# Antibody variants against the PKD domain of human KIAA0319

Target, the PKD domain of dyslexia-associated protein KIAA0319: RARAGGRHVLVLPNNSITLDGSRSTDDQRIVSYLWIRDGQSPAAGDVIDGSDHSVALQLTNLVEGVYTFHLRVTDSQGASDTDTATVEVQPD

Starting antibody Fv: VH: QVQLQQSGPRLVRPSQTLSLTCAISGDSVSNIRASYSWIRQSPSRGLEWLGRTLLLLRWRNEYAVSVKSRITVNPDTSRNQFTLQLNSVTPEDTALYYCARRSSIDPDNVKFYWGQGTLVTVSS VL: QSALTQPASVSGSPGQSITISCTGTSSDIGKFDDVTWYQQHPDKAPKVLLYYVDFRPSGVSSRFSGSKSGNTASLTISGLQAEDQADYHCSSLAENGTYVFGGGTKLTVL

Binder residues are marked HC (heavy chain) or LC (light chain), and unmarked residues belong to the target. Numbering is sequential along each chain. All structures and binding outcomes came from computation, not experiment.

The site spanned strands and loops. In the starting model, the third HC loop and second LC loop covered a strand surface formed by Ile36, His70, Arg72 and Thr82. The HC also met the loop around Gly39 and Gln40 and a patch containing Glu64, Val66 and Glu88.

1. The first candidate put tyrosine in place of HC Arg52, serine in place of HC Leu57 and tyrosine in place of HC Arg58. HC Arg52 had hydrogen-bonded to the Gly39 backbone, HC Leu57 had rested against Glu64, Gly65, Val66 and Glu88, and HC Arg58 had grazed Glu64. It underperformed the start in silico. No reliable pose emerged, and the three effects could not be separated.

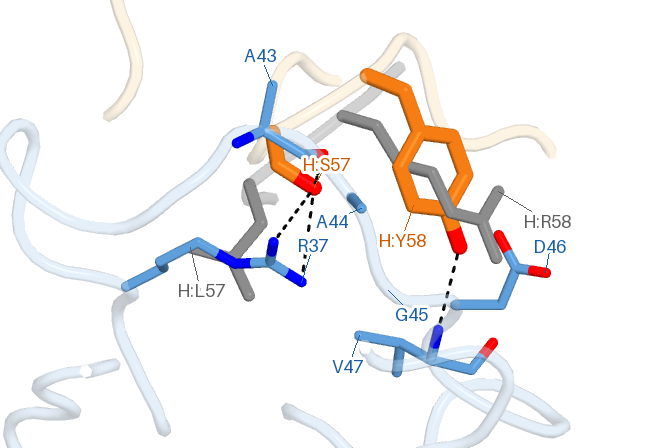
Serine and tyrosine (orange) in place of HC Leu57 and HC Arg58 (gray), with the old binder overlaid on the new pose and target Arg37 and Ala43 to Val47 in blue. Dashes in these pictures mark polar contacts in a single prediction; the text goes by what most predictions agree on, which may be fewer bonds.

2. Glutamine went in place of both HC Ser35, which had lain against Gln40 and bonded to it through the backbone, and HC Leu57, on the Val66 patch. Predicted binding was essentially unchanged, and the start was kept. The pose was too uncertain to show how either glutamine was accommodated.

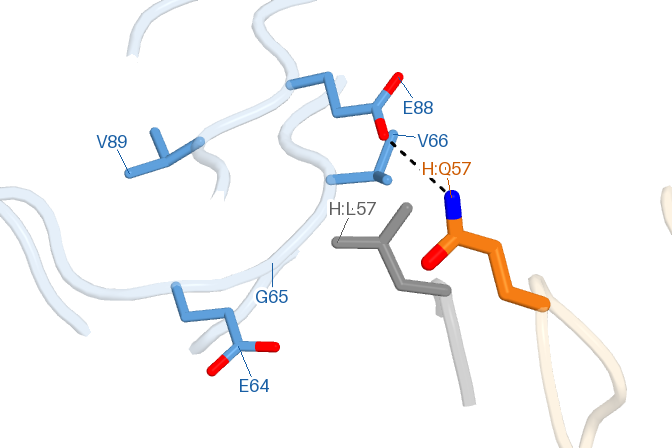
Glutamine in place of HC Leu57, with target Glu64, Gly65, Val66, Glu88 and Val89.

3. Leucine in place of HC Ser104 came with glutamine in place of HC Asp108. The serine had hydrogen-bonded to Gln40, and the aspartate to Thr82 while sitting near the like-charged Asp81. The candidate was about as likely to bind as the start, by the model, and was not retained. The leucine met His70, the glutamine only brushed Thr82, and HC Arg102 gained a salt bridge to Asp38. New contacts may have balanced lost hydrogen bonds.

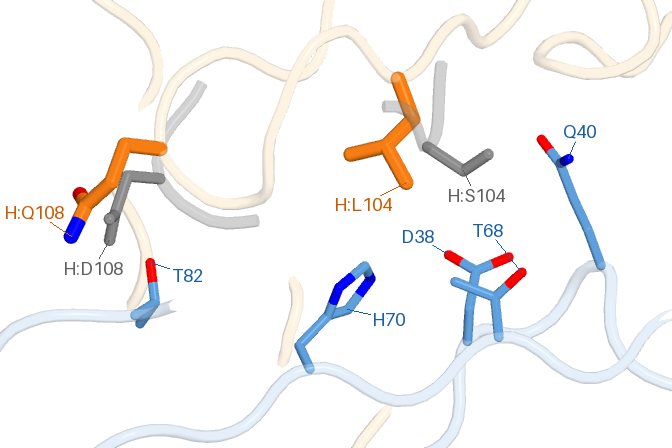
Leucine in place of HC Ser104 and glutamine in place of HC Asp108, with target Asp38, Gln40, Thr68, His70 and Thr82.

4. Asparagine was tried in place of LC Tyr52, which had covered Ile36 and His70 and hydrogen-bonded to Asp38. The result was a predicted loss against the start. No dependable pose was found, but asparagine was probably too short to supply both the ring's packing and the hydroxyl's reach.

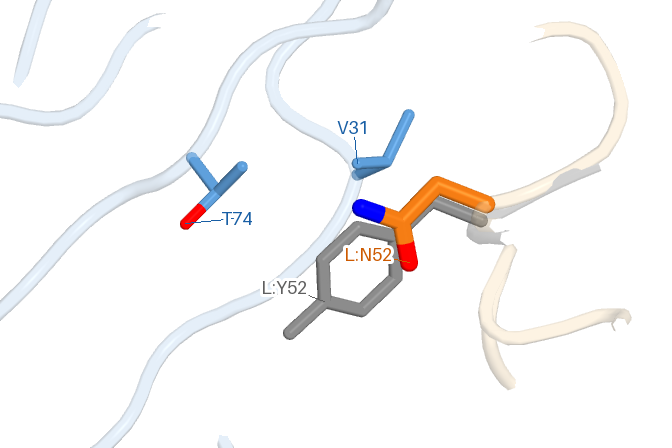
Asparagine in place of LC Tyr52, old binder overlaid on the new pose, with target Val31 and Thr74.

5. Glutamate took the place of LC Phe55, whose ring had lain across Ile36, Arg72 and Thr82. This was a poorer predicted binder than the start, with an unsettled pose. Despite the positive charge of Arg72, the spot appeared to suit a nonpolar ring better than an acid.

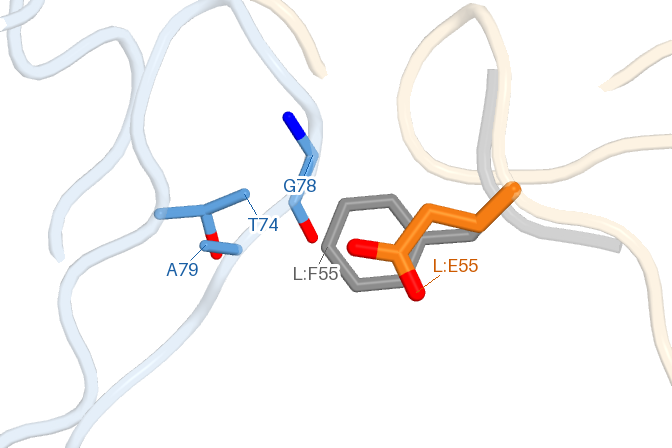
Glutamate in place of LC Phe55 in an overlay, with target Thr74, Gly78 and Ala79.

6. This candidate had glutamate in place of HC Ser103, proline in place of HC Asp106 and aspartate in place of LC Gly97. The originals had only skimmed Gln40, Thr82 and Ala43, respectively. By the model, it was less likely to bind than the start. Its placement was uncertain, and those faint contacts did not explain the loss.

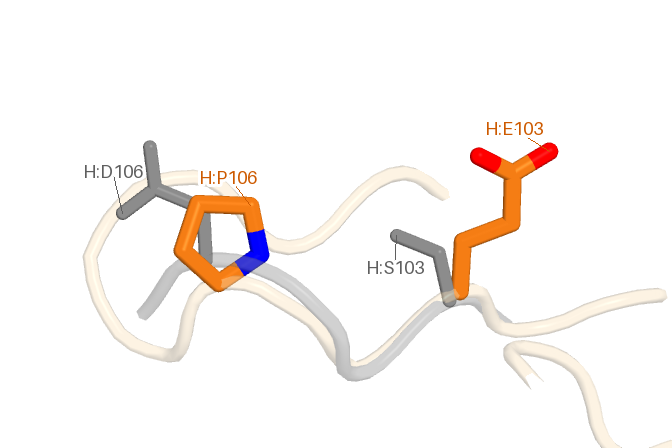
Glutamate in place of HC Ser103 and proline in place of HC Asp106, overlaid with no target residues drawn.

7. Glutamine replaced both HC Asp108, the hydrogen-bond partner of Thr82, and LC Asp54, which had formed a salt bridge with Arg72. In silico, the pair underperformed the start and gave no trustworthy pose. Because HC Gln108 had been tolerated in candidate 3, removing the salt bridge was the likelier cause, though it was never tested alone.

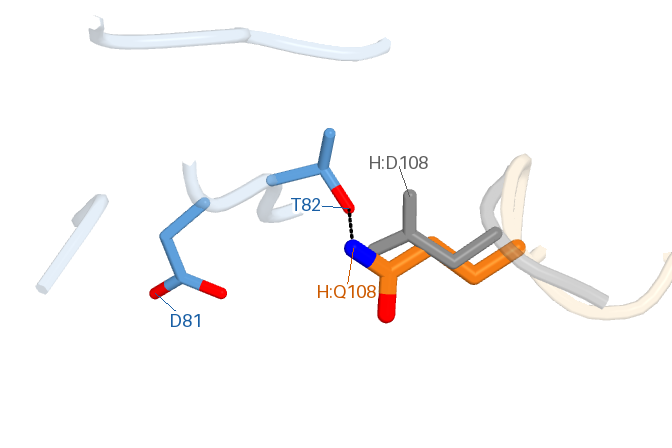
Glutamine in place of HC Asp108, with target Asp81 and Thr82.

8. Tyrosine was put in place of HC Ala34, which had made only glancing contact with Gln40. A predicted loss relative to the start followed. The large ring may have crowded the neighbouring antibody loops, but there was no firm pose to confirm it.

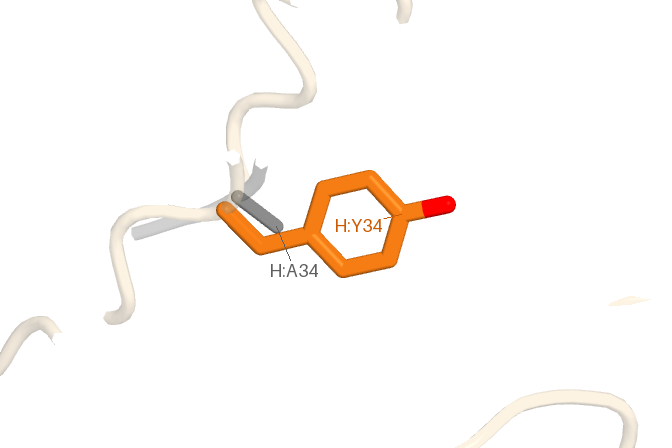
Tyrosine in place of HC Ala34, overlaid with no target residues drawn.

9. Glycine in place of HC Arg33 was paired with glutamine in place of HC Leu57. The arginine's backbone had bonded to Gln40, and the leucine had covered the Val66 patch. The candidate was a poorer predicted binder than the start and could not be placed reliably. Since candidate 2 had tolerated the same glutamine, a loop loosened by glycine was one possible cause.

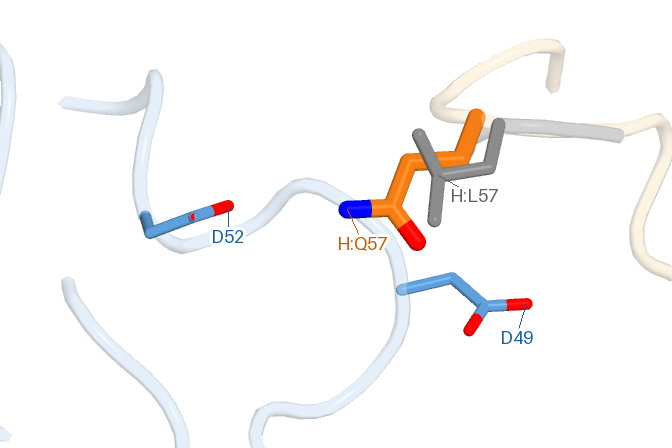
Glutamine in place of HC Leu57 in an overlay, with target Asp49 and Asp52.

10. Valine went in place of HC Arg60, which had hydrogen-bonded to the Glu64 backbone, and tyrosine in place of LC Leu93, which had scarcely reached Gly39. The model rated this less likely to bind than the start and left its pose in doubt. Either the loss of arginine's long hydrogen-bonding side chain or the added bulk could have been responsible.

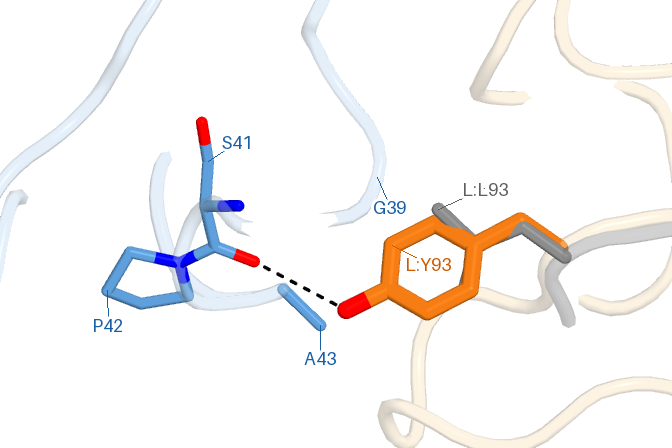
Tyrosine in place of LC Leu93, with target Gly39, Ser41, Pro42 and Ala43.

11. Histidine in place of HC Arg52 came with threonine in place of HC Pro107. The arginine had bonded to the Gly39 backbone, and the proline had sat on His70 and Thr82. Together they brought a predicted loss against the start, without a clear pose. Shorter reach at the first position or added polarity at the second might have accounted for it.

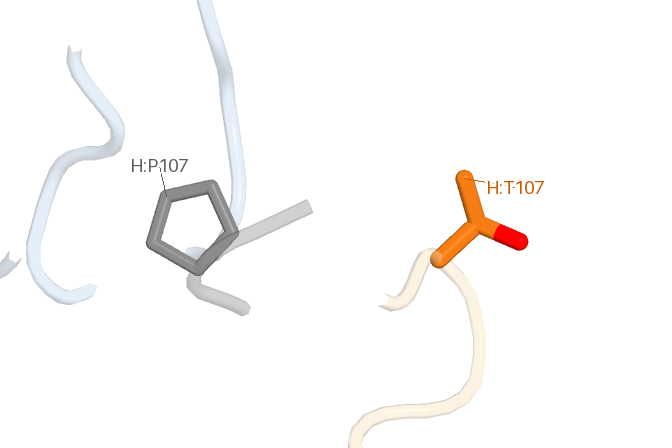
Threonine in place of HC Pro107, overlaid with no target residues drawn.

12. Arginine was placed at LC Lys31, the salt-bridge partner of Asp46, and methionine at LC Asn96, which had brushed Ala43. The candidate underperformed the start in silico. With the positive charge preserved and the pose unresolved, the contacts offered no clear explanation.

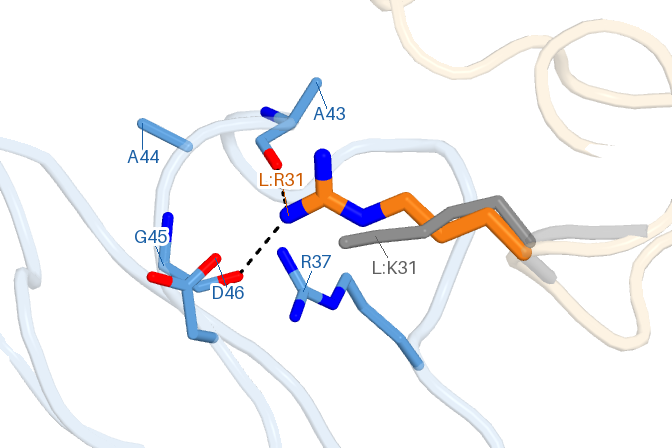
Arginine in place of LC Lys31, with target Arg37 and Ala43 to Asp46.

13. Glutamine went in place of both HC Leu56, which had lightly touched Gln40, Pro42 and Val66, and LC Asp33, which had sat near the target's Asp52. The modelled interface improved greatly, and this became the best design so far. HC Gln56 hydrogen-bonded to the backbones of Gln40 and Val66 and packed against Val66, while LC Gln33 settled on Leu34 and Ile36. HC Arg60 gained a bond to the Gln40 backbone as HC Ser35 lost its bond to that residue. Satisfying exposed backbone groups and relieving repulsion between acids were both plausible reasons, but neither mutation was isolated.

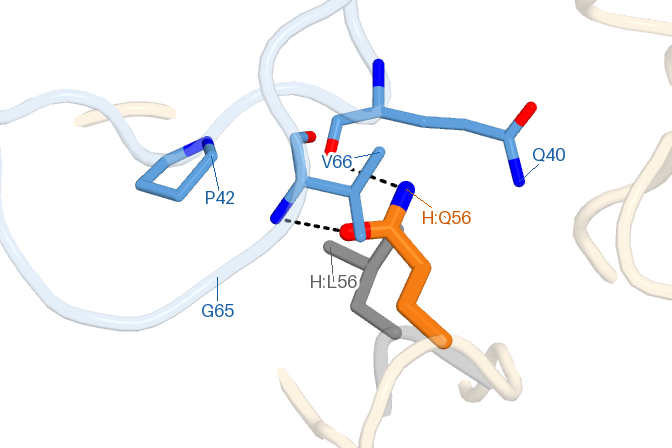
Glutamine in place of HC Leu56, with target Gln40, Pro42, Gly65 and Val66.

14. Arginine was tried in place of HC Ser104, which had packed against Gln40 and hydrogen-bonded to it. Predicted binding stayed level with candidate 13, which was kept. The arginine reached Thr68 and His70 instead, apparently trading one set of contacts for another of similar worth.

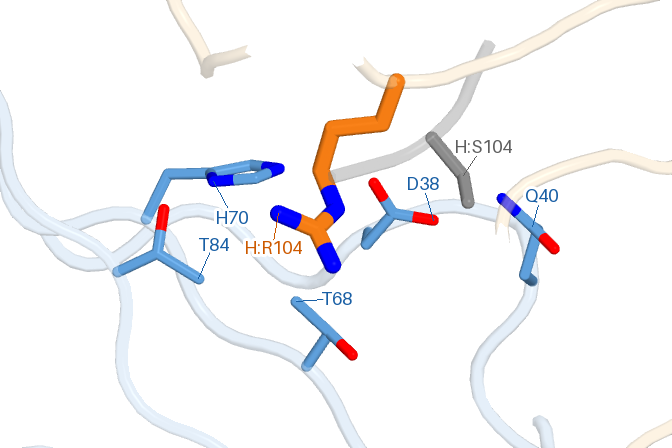
Arginine in place of HC Ser104, with target Asp38, Gln40, Thr68, His70 and Thr84.

15. Tyrosine then took the place of the same HC Ser104 beside Gln40. The model saw no appreciable change, and candidate 13 remained the best design so far. The ring lay along Asp38, Gly39 and Gln40, and backbone hydrogen bonds formed nearby, but LC Tyr52 lost its bond to Asp38 and HC Gln56 its packing on Val66. These shifts seemed to cancel.

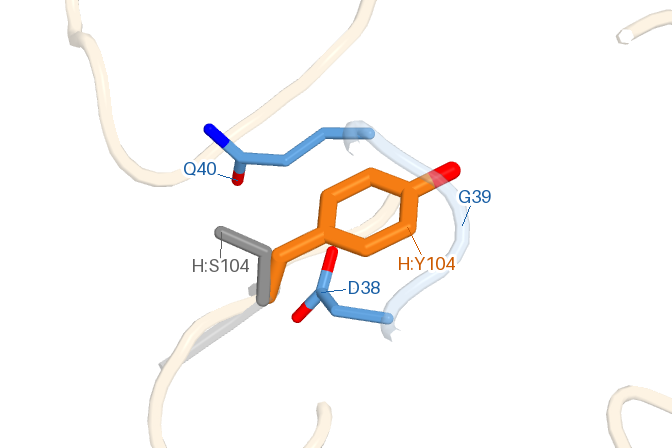
Tyrosine in place of HC Ser104, with target Asp38, Gly39 and Gln40.

16. Lysine in place of HC Arg33, which by now only grazed Gln40, was combined with alanine in place of HC Arg102, which had no consistent target contact. The modelled interface deteriorated relative to candidate 13. Both new residues merely skimmed Gln40, while HC Pro107 lost contact with His70 and LC Gln33 with Leu34, despite some new packing elsewhere. HC Arg102 may have supported its loop indirectly.

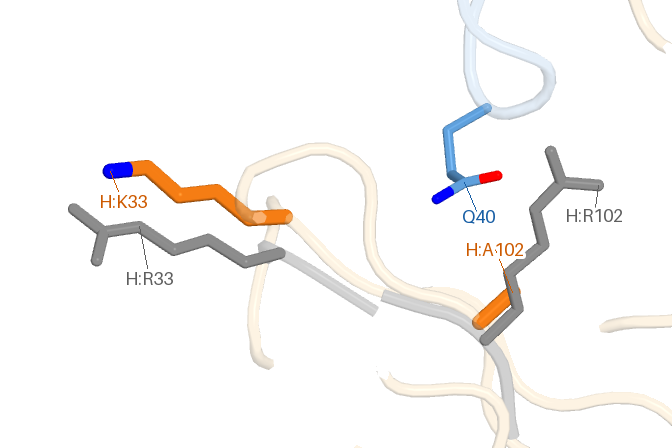
Lysine in place of HC Arg33 and alanine in place of HC Arg102, with target Gln40.

17. This candidate carried lysine in place of HC Arg33, isoleucine in place of HC Pro107 and aspartate in place of LC Gly97. The proline had rested on His70 and Thr82, while the arginine and glycine had brushed Gln40 and Ala43, respectively. A slight predicted gain over candidate 13 carried all three mutations forward. HC Ile107 kept the proline's contacts and added Ile36, LC Asp97 lay on Pro42 and Ala43 and bonded to the Ala43 backbone, and HC Lys33 stayed peripheral. Packing lost between LC Tyr52 and His70, and between LC Gln33 and Leu34, may have limited the benefit.

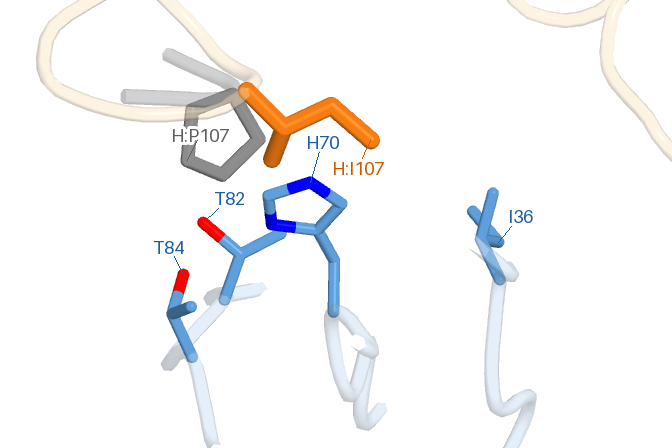
Isoleucine in place of HC Pro107, with target Ile36, His70, Thr82 and Thr84.

18. Glycine returned in place of LC Asp97, which had contacted Pro42 and Ala43 and bonded to the latter's backbone. This outperformed candidate 17 in silico and became the best design so far. The glycine hardly touched Ala43, so contacts did not explain the gain. The aspartate may have paid more for shedding water than its hydrogen bond returned, or the loop may have preferred glycine's backbone freedom.

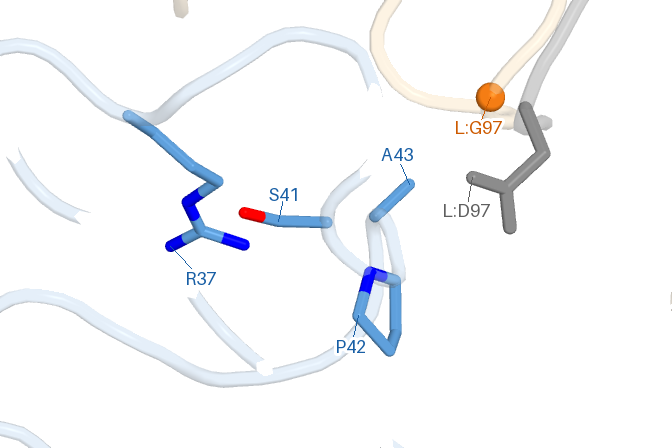
Glycine in place of LC Asp97, with target Arg37, Ser41, Pro42 and Ala43.

19. Tyrosine went in place of HC Arg58, serine in place of HC Ile107 and aspartate in place of LC Phe55. The arginine had by now formed a salt bridge with Glu64. The isoleucine and phenylalanine had shared Ile36 and Thr82, and touched His70 and Arg72, respectively. The candidate was a far poorer predicted binder than candidate 18, with no credible pose. Stripping nonpolar cover from the strands while removing a salt bridge probably explained it, in unknown proportions.

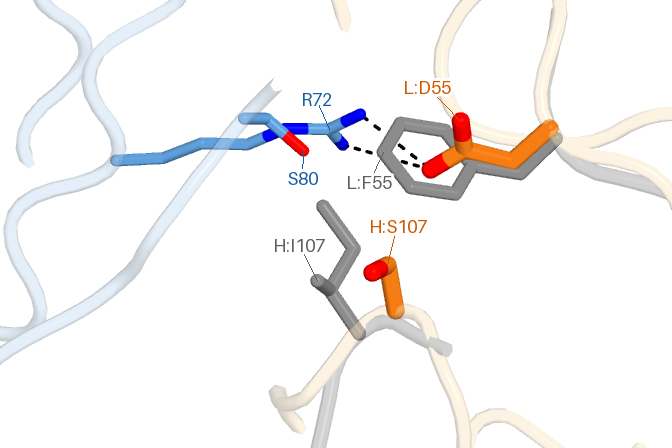
Serine in place of HC Ile107 and aspartate in place of LC Phe55 in an overlay, with target Arg72 and Ser80.

Candidate 18 was the best design overall: VH: QVQLQQSGPRLVRPSQTLSLTCAISGDSVSNIKASYSWIRQSPSRGLEWLGRTLLQLRWRNEYAVSVKSRITVNPDTSRNQFTLQLNSVTPEDTALYYCARRSSIDIDNVKFYWGQGTLVTVSS VL: QSALTQPASVSGSPGQSITISCTGTSSDIGKFQDVTWYQQHPDKAPKVLLYYVDFRPSGVSSRFSGSKSGNTASLTISGLQAEDQADYHCSSLAENGTYVFGGGTKLTVL

It differed from the start by HC Lys33, HC Gln56, HC Ile107 and LC Gln33, and was a far better predicted binder, with a confidently modelled interface.

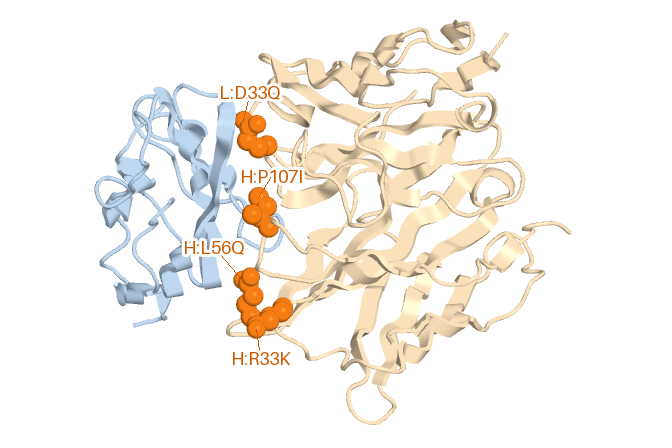
The whole final complex, with the target in pale blue, the binder in pale orange and side chains that differ from the start as orange spheres.

On the strands, the predictions favored aromatic or aliphatic cover over Ile36, His70 and Thr82, supplied by LC Tyr52, LC Phe55 and HC Ile107. Single mutations supported the two rings, whereas the isoleucine was only tested in combination. Around this core, they favored an acid at LC position 54 facing Arg72 and a neutral glutamine at LC position 33.

On the loops, they favored long polar side chains able to reach the target backbone from Gly39 to Ser41 and at Val66, namely HC Arg52, HC Gln56 and HC Arg60, although that evidence came from combined mutations. HC Leu57 covered Val66 and HC Arg58 paired with Glu64, while HC position 104 accepted varied side chains without benefit. The predictions argued against small polar or acidic replacements for the LC rings, an acid near the target's Asp52, a bulky ring at HC Ala34, and aspartate in place of LC Gly97, even though it added contacts.